Biochemist: The binder, an antibody Fv, covers a mostly helical, highly charged surface of a bacterial HTH cro/C1-type domain-containing protein, a fold best known for binding DNA. Lysines and arginines sit beside glutamates there, with a few hydrophobic side chains in the loops. Every structure and outcome we discuss is computed, not measured, so real binding remains unknown.

Target: MQEIEQKYLYNISKNIKKFRENKEFSQEFLAEQVECSREFINRVENRKEDVSLKMLLKIAYFLEIQPQKFFDNVV

Starting binder, the first baseline: VH: QVQLVQSGAEVKKPGASVKVSCKASGYDFTDYNLHWVRQAPGQGLEWMGYIYAGKDRTEYNQKFKDRVTMTRDTSTSTVYMELSSLRSEDTAVYYCARLQLASGEDAYWGQGTLVTVSS VL: DVVMTQSPLSLPVTLGQPASISCRSSQSVVNDDGDSLLHWFQQRPGQSPRRLIYKASNRDSGVPDRFSGSGSGTDFTLKISRVEAEDVGVYYCSQSVNGKATFGGGTKVEIK

Here is the predicted structure of the unmutated complex.
């Protein structure tokens, strides 16, 4: 249980940063799109804050990334 | 395998327009931006702009803003760069590239398209 | 807007000796996530460019460890610890803050 949880929470955080960077978004620009603070995006990307499923789906929508890709291992 | 294949060389007269294509394969086309970078003979690299392949969002170098248009066709996974009002100083090799200038993912470059502008 | 100034323009080097290339930006290249968005590219004769270093100091996959990047704010350096024949080419720095890129003018590395 805890191993699966930590693995996928790590993957989500790393993939949010990666996909944001791939689209050339600053943290502020992404935060504006999903209506949260830049500090929240920063904490999520650094594993200091969990992201809700609803927020993850908002992020996926604005980055135009299929939601399942946020769970992929970061190599 | 990721590939970016560009259209062939062009010879144009001053005042004309050129449209260079870049067909992407081997990855999810809408997941990445595609950049255009040109290089005049014997000169350095010059960034022209990028297009967000998933939406019609572009970012242009101010130098080219009034003359460049970038478009894409998601059904063929192809990006186009059109440069109008051509001058002799626009003679260059034009590269398309899948760049993630902020991330460590692999970057890929097209083979380049020589555009020659002469009378 | 952001001007990237490289020095030297030409760098003749002896095989096996170190080489150092400087890049200076007209304004900070630090992004709002704290990363320095300064990158280094190599273009060998007759080839498309290749990225070597991203975010000031991170080597791309397959780049030999004799290449290293350092610096912060507006001053950055690319070092080659021991130059090999395959390192001949032109090296460009580039910044990408706010999604707009600019390249330095290039440094031509050649074996003397």
């Amino acid at each position: 249980m805890q191993e699966i949880e930590q693995k996928y929470l790590y993957n989500i955080s790393k993939n949010i940063k990666k996909f944001r960077e791939n689209k050339e978004f600053s943290q502020e620009f992404l935060a504006e799109q999903v209506e949260c603070s830049r500090e929240f995006i920063n904490r999520v990307e650094n594993r200091k804050e969990d992201v809700s499923l609803k927020m993850l789906l908002k992020i996926a929508y604005f980055l135009e990334i299929q939601p399942q890709k946020f769970f992929d291992n970061v190599v | 395998q990721v590939q970016l294949v560009q259209s062939g060389a062009e010879v144009k007269k001053p005042g004309a327009s050129v449209k260079v294509s870049c067909k992407a394969s081997g990855y999810d086309f809408t997941d990445y931006n595609l950049h255009w970078v040109r290089q005049a003979p014997g000169q350095g690299l010059e960034w022209m702009g990028y297009i967000y392949a998933g939406k019609d969002r572009t970012e242009y170098n101010q130098k080219f803003k009034d003359r460049v248009t970038m478009t894409r066709d998601t059904s063929t996974s192809t990006v186009y760069m059109e440069l109008s009002s051509l001058r002799s100083e626009d003679t260059a090799v034009y590269y398309c590239a899948r760049l993630q200038l902020a991330s460590g993912e692999d970057a890929y470059w097209g083979q380049g398209t020589l555009v020659t502008v002469s009378s | 807007d952001v001007v990237m100034t490289q020095s030297p323009l030409s760098l003749p080097v002896t095989l096996g000796q170190p080489a150092s290339i400087s890049c200076r930006s007209s304004q900070s290249v630090v992004n709002d996530d704290g990363d320095s968005l300064l990158h280094w590219f190599q273009q060998r004769p007759g080839q498309s460019p290749r990225r070597l270093i991203y975010k000031a100091s991170n080597r791309d996959s397959g780049v030999p460890d004799r290449f290293s990047g350092s610096g912060s704010g507006t001053d950055f350096t690319l070092k080659i610890s021991r130059v090999e024949a395959e390192d001949v080419g032109v090296y460009y720095c580039s910044q990408s803050v706010n999604g707009k890129a600019t390249f330095g003018g290039g440094t031509k590395v050649e074996i003397k």

Numbering runs sequentially along each chain. Trial 1 is H:D31E/L:D32G. What do the old residues touch?

Structural biologist: H:Asp31 packs against target Ile65 and salt-bridges target Lys69. L:Asp32 packs on target Ser26, Gln27 and Arg38, and its side chain hydrogen-bonds the backbone of target Gln27 and Glu28. The pair underperforms the baseline in silico, so the baseline stays. H:Glu31 bridges target Lys18 and Lys69, but L:Gly32 makes only slight contact, and H:Asn33 loses target Lys23. Glycine probably cannot replace what the aspartate side chain did.

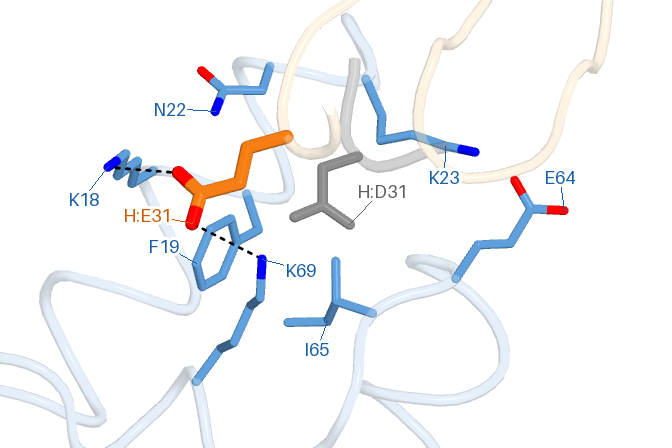
H:D31E near target Lys18, Ile65 and Lys69, with the old side chain gray, the new one orange and target residues blue. Only one of the repeated predictions is pictured each time, with dashes for its possible hydrogen bonds; the text follows the consensus of the predictions, so the two can differ.

Biochemist: Trial 2 is H:D31M/L:D33H. L:Asp33 salt-bridges target Lys17 and Arg20 and packs on target Gln27, though target Glu21 and Glu45 are also close. What follows?

Structural biologist: Predicted binding is greatly reduced, and the baseline is kept. The modelled complex is too uncertain to read new contacts. Both substitutions remove an acid facing basic target residues, which may be the cause.

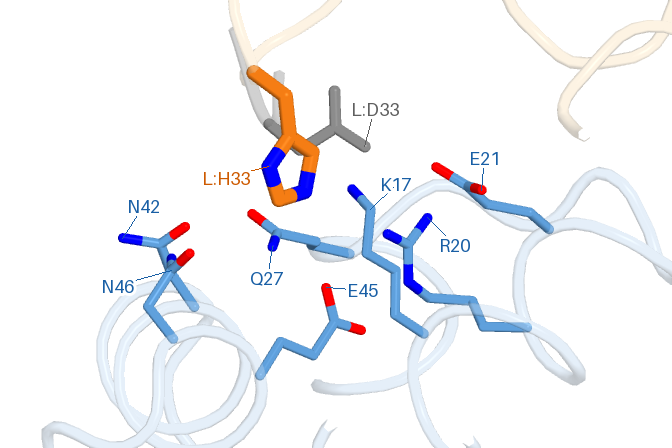
L:D33H near target Lys17, Arg20 and Gln27.

Biochemist: Trial 3 is H:Y50F/L:K55R. H:Tyr50 packs on target Glu24; L:Lys55 salt-bridges target Glu21, with target Lys17 nearby. How does it fare?

Structural biologist: It scores far below the baseline, which stands. No reliable placement emerges. Phenylalanine lacks tyrosine's hydroxyl, while arginine keeps lysine's charge, but the old contacts don't explain so large a drop.

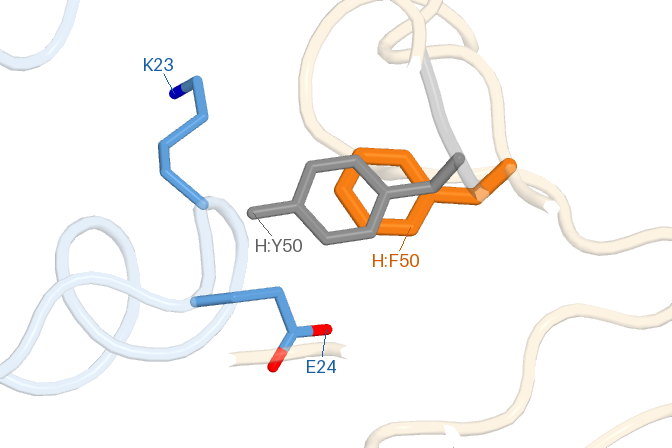
H:Y50F near target Lys23 and Glu24.

Biochemist: Trial 4 is H:D31E/H:N33S. H:Asn33 packs on target Lys23 and its side chain hydrogen-bonds that residue's backbone. H:Asp31 has the contacts already described. The outcome?

Structural biologist: The pair is predicted to be very harmful and isn't carried forward. Its interface can't be resolved with confidence. Serine is shorter than asparagine and may fall short of target Lys23, though the two effects aren't separated.

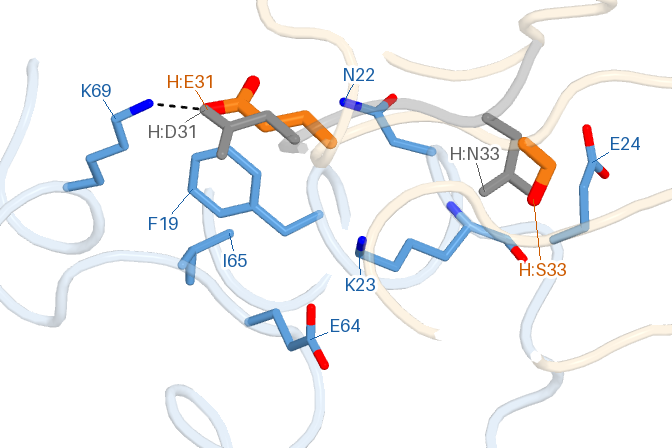
H:D31E/H:N33S near target Lys23, Ile65 and Lys69.

Biochemist: Trial 5 is L:D33L/L:K55A. The old pair supplies salt bridges to target Lys17 and Arg20 from the aspartate, and to target Glu21 from the lysine. What happens?

Structural biologist: It underperforms by a wide margin in silico; the baseline remains. The new contacts can't be trusted. Both replacements are uncharged, so lost charge pairing is a reasonable suspicion.

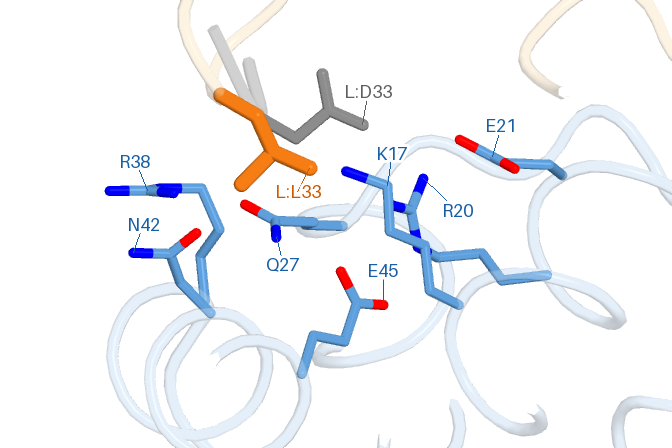
L:D33L, laid onto the earlier design's pose, near target Lys17, Arg20 and Gln27.

Biochemist: Trial 6 is L:D33L/L:G99A. L:Gly99 only grazes target Glu24, whereas L:Asp33 makes the salt bridges already described. And the result?

Structural biologist: Predicted binding is again much reduced, with no dependable pose and no change of baseline. Leucine cannot pair with target Lys17 or Arg20, which may matter here, but the alanine's share is unknown.

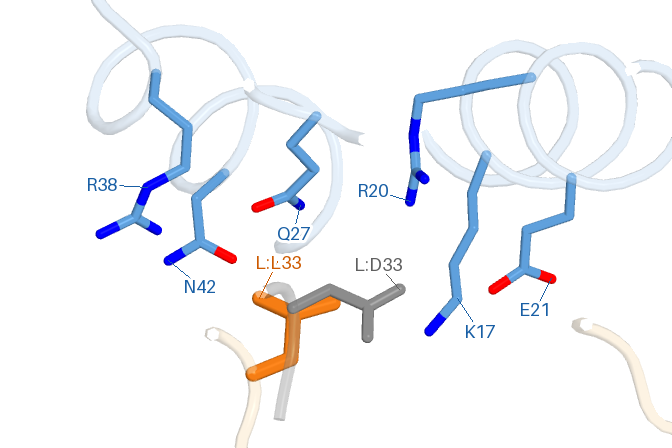
L:D33L near target Lys17, Arg20 and Gln27.

Biochemist: Trial 7 is H:Y50F/H:E105I. H:Glu105 packs on and salt-bridges target Lys18, and hydrogen-bonds target Asn22. H:Tyr50 rests on target Glu24. How does this compare?

Structural biologist: It falls far below the baseline, which we keep. The binding arrangement is left unsettled. Isoleucine can't form the salt bridge to target Lys18, a plausible contributor alongside the change at H:50.

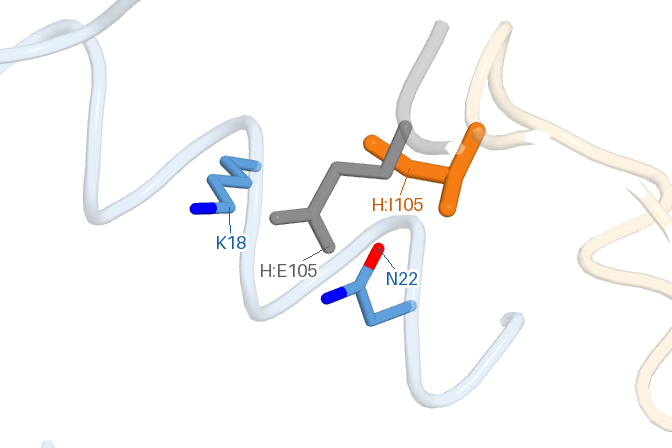
H:E105I near target Lys18 and Asn22.

Biochemist: Trial 8 is H:Y50M/L:K55S. The old residues are the tyrosine on target Glu24 and the lysine bridging target Glu21. Where does it land?

Structural biologist: The substitutions are predicted to be strongly harmful together, so the baseline holds. Their contacts are unreadable. Methionine lacks both the ring and the hydroxyl of tyrosine, and serine lacks lysine's charge; either loss could contribute.

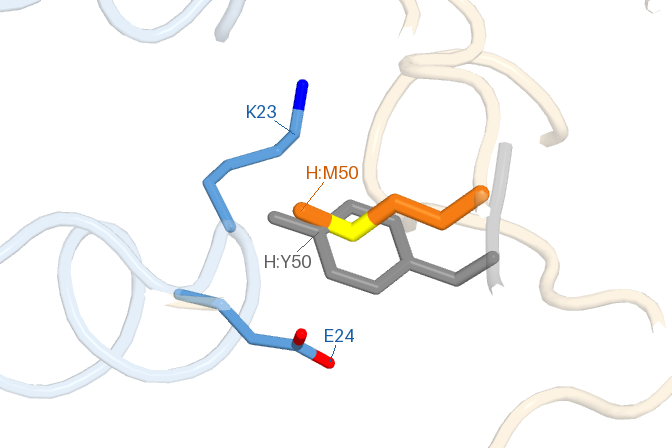
H:Y50M near target Lys23 and Glu24.

Biochemist: Trial 9 is H:N33Q/H:L101Y. H:Asn33 holds target Lys23, and H:Leu101 lightly meets target Glu24. What is predicted?

Structural biologist: A large loss against the baseline, which is unchanged. Once more the pose is unreliable. Glutamine keeps the amide but is longer, so size may count at H:33, although the bulky tyrosine could also be responsible.

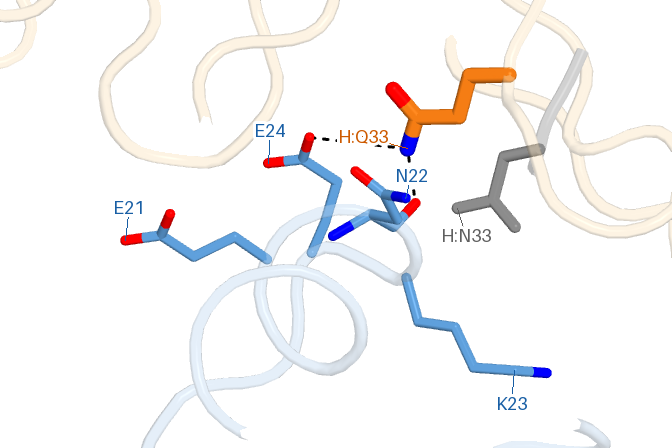
H:N33Q near target Asn22, Lys23 and Glu24.

Biochemist: Trial 10 is H:Y52S/H:K55R. H:Tyr52 hydrogen-bonds and packs on target Lys23, and its side chain also bonds the backbone of target Leu63. H:Lys55 packs on target Glu64. The effect?

Structural biologist: This pair outperforms the baseline in silico and becomes the new one. H:Ser52 hydrogen-bonds target Glu64. H:Arg55 packs on target Tyr61 and Glu64, its side chain bonding the backbone of Tyr61, and H:Arg57 now packs on target Phe25. Arginine's longer side chain may help it cover more surface.

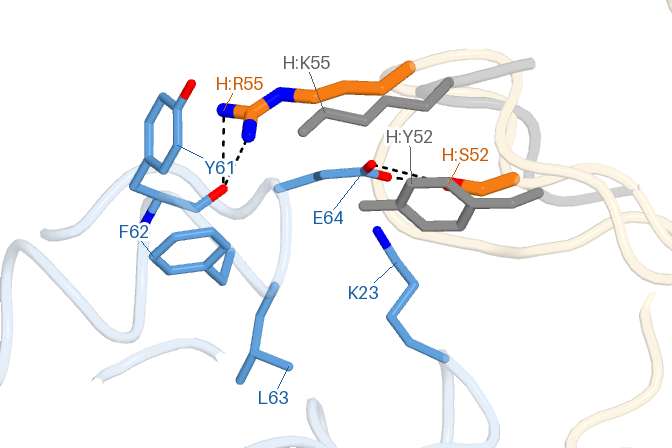
H:Y52S/H:K55R near target Lys23, Tyr61 and Glu64.

Biochemist: Trial 11 is H:Y32F/L:A56V, on that new baseline. H:Tyr32 packs on target Asn22; L:Ala56 has no steady target contact. What changes?

Structural biologist: Predicted binding is improved, and both substitutions are carried forward. H:Phe32 still packs on target Asn22, L:Val56 still touches nothing steadily, and H:Glu105 loses its hydrogen bond to target Asn22. The contacts don't explain the gain.

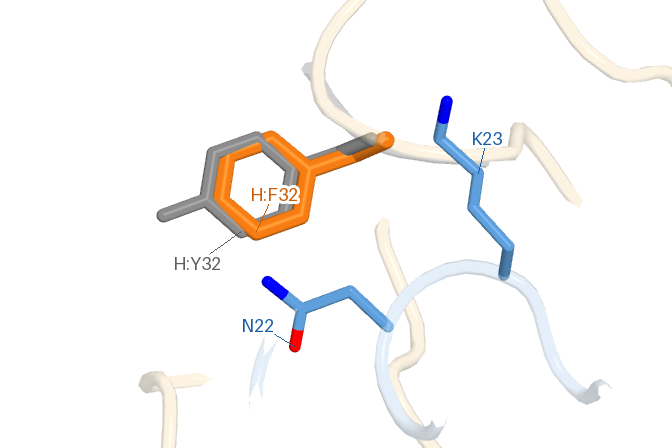
H:Y32F near target Asn22 and Lys23.

Biochemist: Trial 12 is L:N31Y/L:D35E. L:Asn31 brushes target Arg20 and Ser26. L:Asp35 salt-bridges target Lys17, with target Glu21 close by. Does the computed interface change?

Structural biologist: It does, and the design scores below the baseline, which stays. L:Tyr31 packs on target Phe25 and Ser26 and hydrogen-bonds their backbone; L:Glu35 keeps the bridge to target Lys17. H:His35 loses its packing on target Glu24, but that hardly accounts for the result.

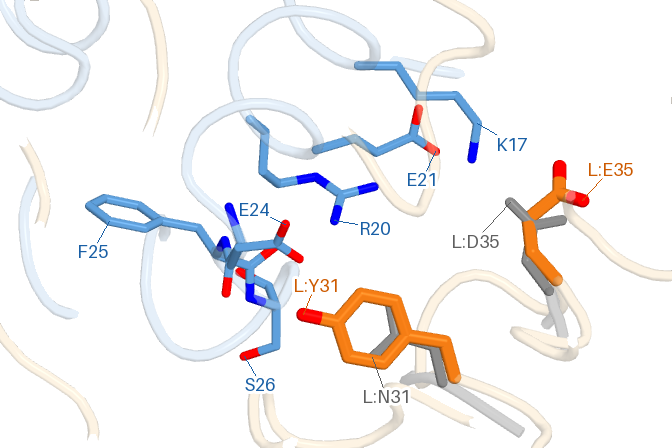
L:N31Y/L:D35E near target Lys17, Phe25 and Ser26.

Biochemist: Trial 13 is H:R55W/H:L101R. H:Arg55 now packs on target Tyr61 and Glu64 and hydrogen-bonds both. The backbone of H:Leu101 bonds target Glu24. What comes of it?

Structural biologist: The pair is predicted to be harmful, and neither substitution is kept. H:Trp55 packs on target Phe62 and Glu64, and H:Arg101 salt-bridges target Glu24. Yet H:His35, H:Gln100 and H:Ser103 lose packing on target Glu24, Asn22 and Glu21. The two large side chains may disturb their neighbors.

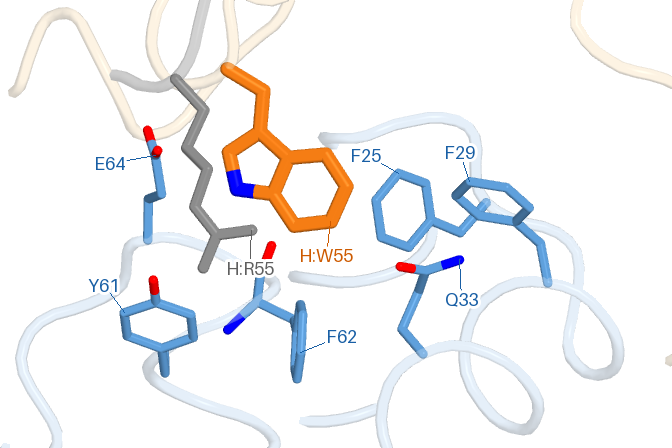
H:R55W near target Tyr61, Phe62 and Glu64.

Biochemist: Trial 14 is H:D31L/H:L99R. H:Asp31 still packs on target Ile65 and bridges target Lys69; H:Leu99 just reaches target Glu24. The verdict?

Structural biologist: Predicted binding is reduced, so the baseline stands. H:Leu31 keeps target Ile65 but cannot salt-bridge target Lys69. H:Arg99 gains a bridge to target Glu24, while H:His35, H:Tyr50 and H:Leu101 lose contacts there. Losing the acid at H:31 may contribute.

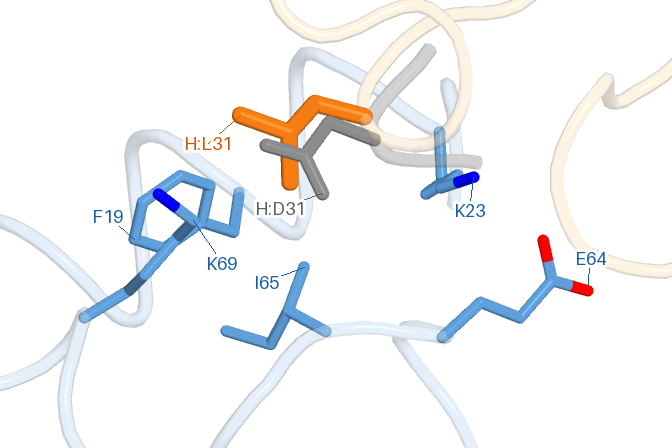
H:D31L near target Lys23, Ile65 and Lys69.

Biochemist: Trial 15 is H:G54Y/H:S103T. H:Gly54 has a faint contact with target Glu64. H:Ser103 packs on target Glu21 and hydrogen-bonds target Asn22. How do they do?

Structural biologist: They underperform badly in silico and are dropped. H:Tyr54 packs on target Glu64, but H:Thr103 is left with a weak touch on target Val75, and H:Asp31 loses target Ile65. Threonine retains a hydroxyl, so added bulk at one or both positions is the likelier problem.

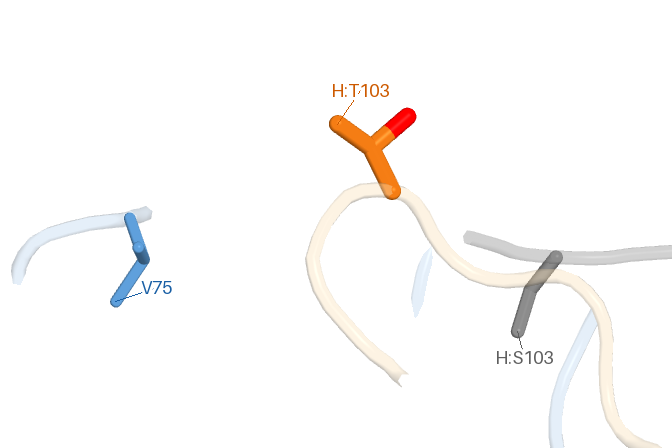
H:S103T near target Val75, with the old binder laid onto the new pose.

Biochemist: Trial 16 is H:A53P/L:S36I. Neither H:Ala53 nor L:Ser36 has a steady target contact. What is the outcome?

Structural biologist: The design scores above the baseline and replaces it. H:Pro53 lightly meets target Glu64, L:Ile36 remains without steady contact, and the backbone of H:Gly54 gains a hydrogen bond to target Glu64. Proline's rigidity may favor that loop arrangement, but the pair isn't separated.

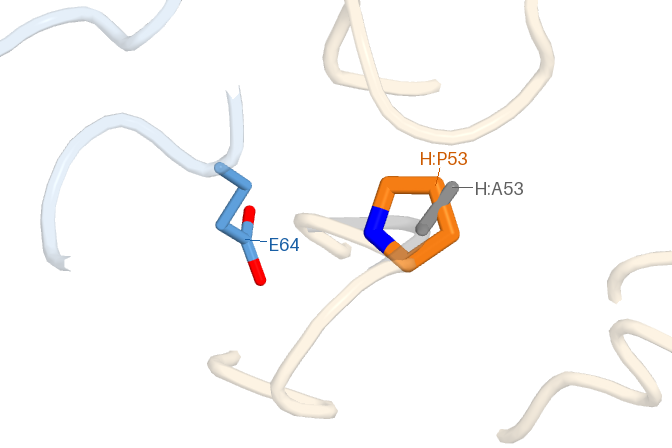
H:A53P near target Glu64.

Biochemist: Trial 17 is H:L99F/L:D33N. H:Leu99 has no steady contact in this baseline; L:Asp33 still bridges target Lys17 and Arg20 and packs on target Gln27. What is predicted?

Structural biologist: A large loss, leaving the baseline in place. H:Phe99 barely reaches target Glu24. L:Asn33 keeps target Gln27 but loses both salt bridges, and H:Ser52 and H:Gly54 lose target Glu64. Asparagine is close to aspartate in size, so the missing charge is a likely factor.

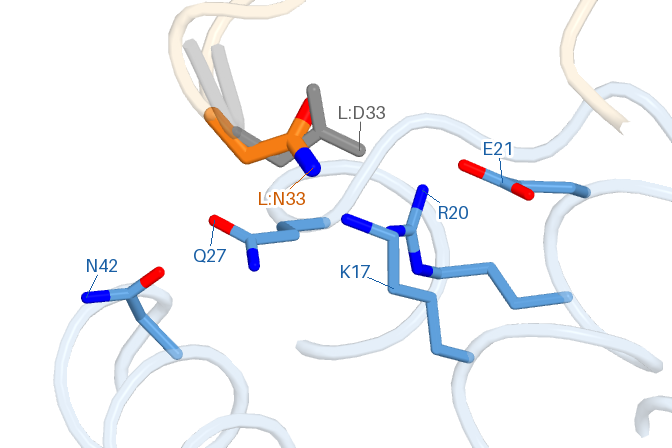
L:D33N near target Lys17, Arg20 and Gln27.

Biochemist: Which design finishes as the best?

Structural biologist: The one from trial 16, predicted to be far better than the start. It carries H:Y32F/H:Y52S/H:A53P/H:K55R/L:S36I/L:A56V.

Final binder: VH: QVQLVQSGAEVKKPGASVKVSCKASGYDFTDFNLHWVRQAPGQGLEWMGYISPGRDRTEYNQKFKDRVTMTRDTSTSTVYMELSSLRSEDTAVYYCARLQLASGEDAYWGQGTLVTVSS VL: DVVMTQSPLSLPVTLGQPASISCRSSQSVVNDDGDILLHWFQQRPGQSPRRLIYKVSNRDSGVPDRFSGSGSGTDFTLKISRVEAEDVGVYYCSQSVNGKATFGGGTKVEIK

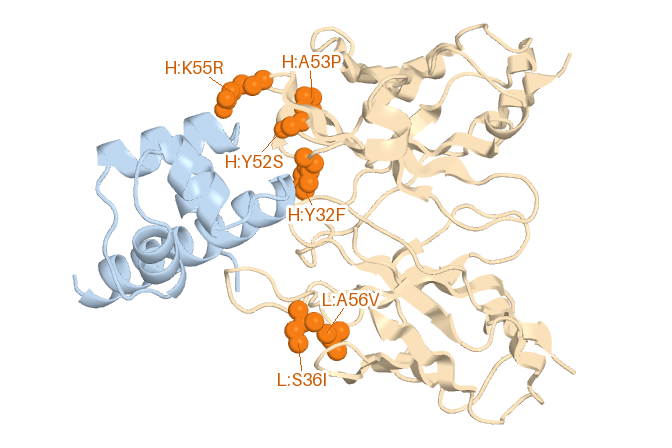
The whole final complex, with the target pale blue, the binder pale orange and the side chains that differ from the start shown as orange spheres.

Biochemist: So what does this target want from a binder?

Structural biologist: The predictions favor acids facing its basic patches. L:Asp33, against target Lys17 and Arg20, is the clearest case: histidine, leucine and asparagine all accompany large losses, though always with a partner substitution. H:Asp31, near target Lys69, also looks best left alone; even glutamate appears only in losing pairs. H:Glu105 probably matters for target Lys18, on thinner evidence.

Biochemist: And the uncharged positions?

Structural biologist: The predictions favor keeping H:Tyr50 by target Glu24 and H:Asn33 by target Lys23, since even close replacements appear only in much worse designs. An aromatic at H:32 suits target Asn22, with no need for the hydroxyl. Near target Glu64, small H:Ser52 with long, positive H:Arg55 is favored, while tryptophan at H:55 sits in a losing pair. What to avoid is neutralizing the acids or adding bulk near H:Gly54 and H:Ser103. L:Lys55 remains unresolved, because every change there came with another at a sensitive position.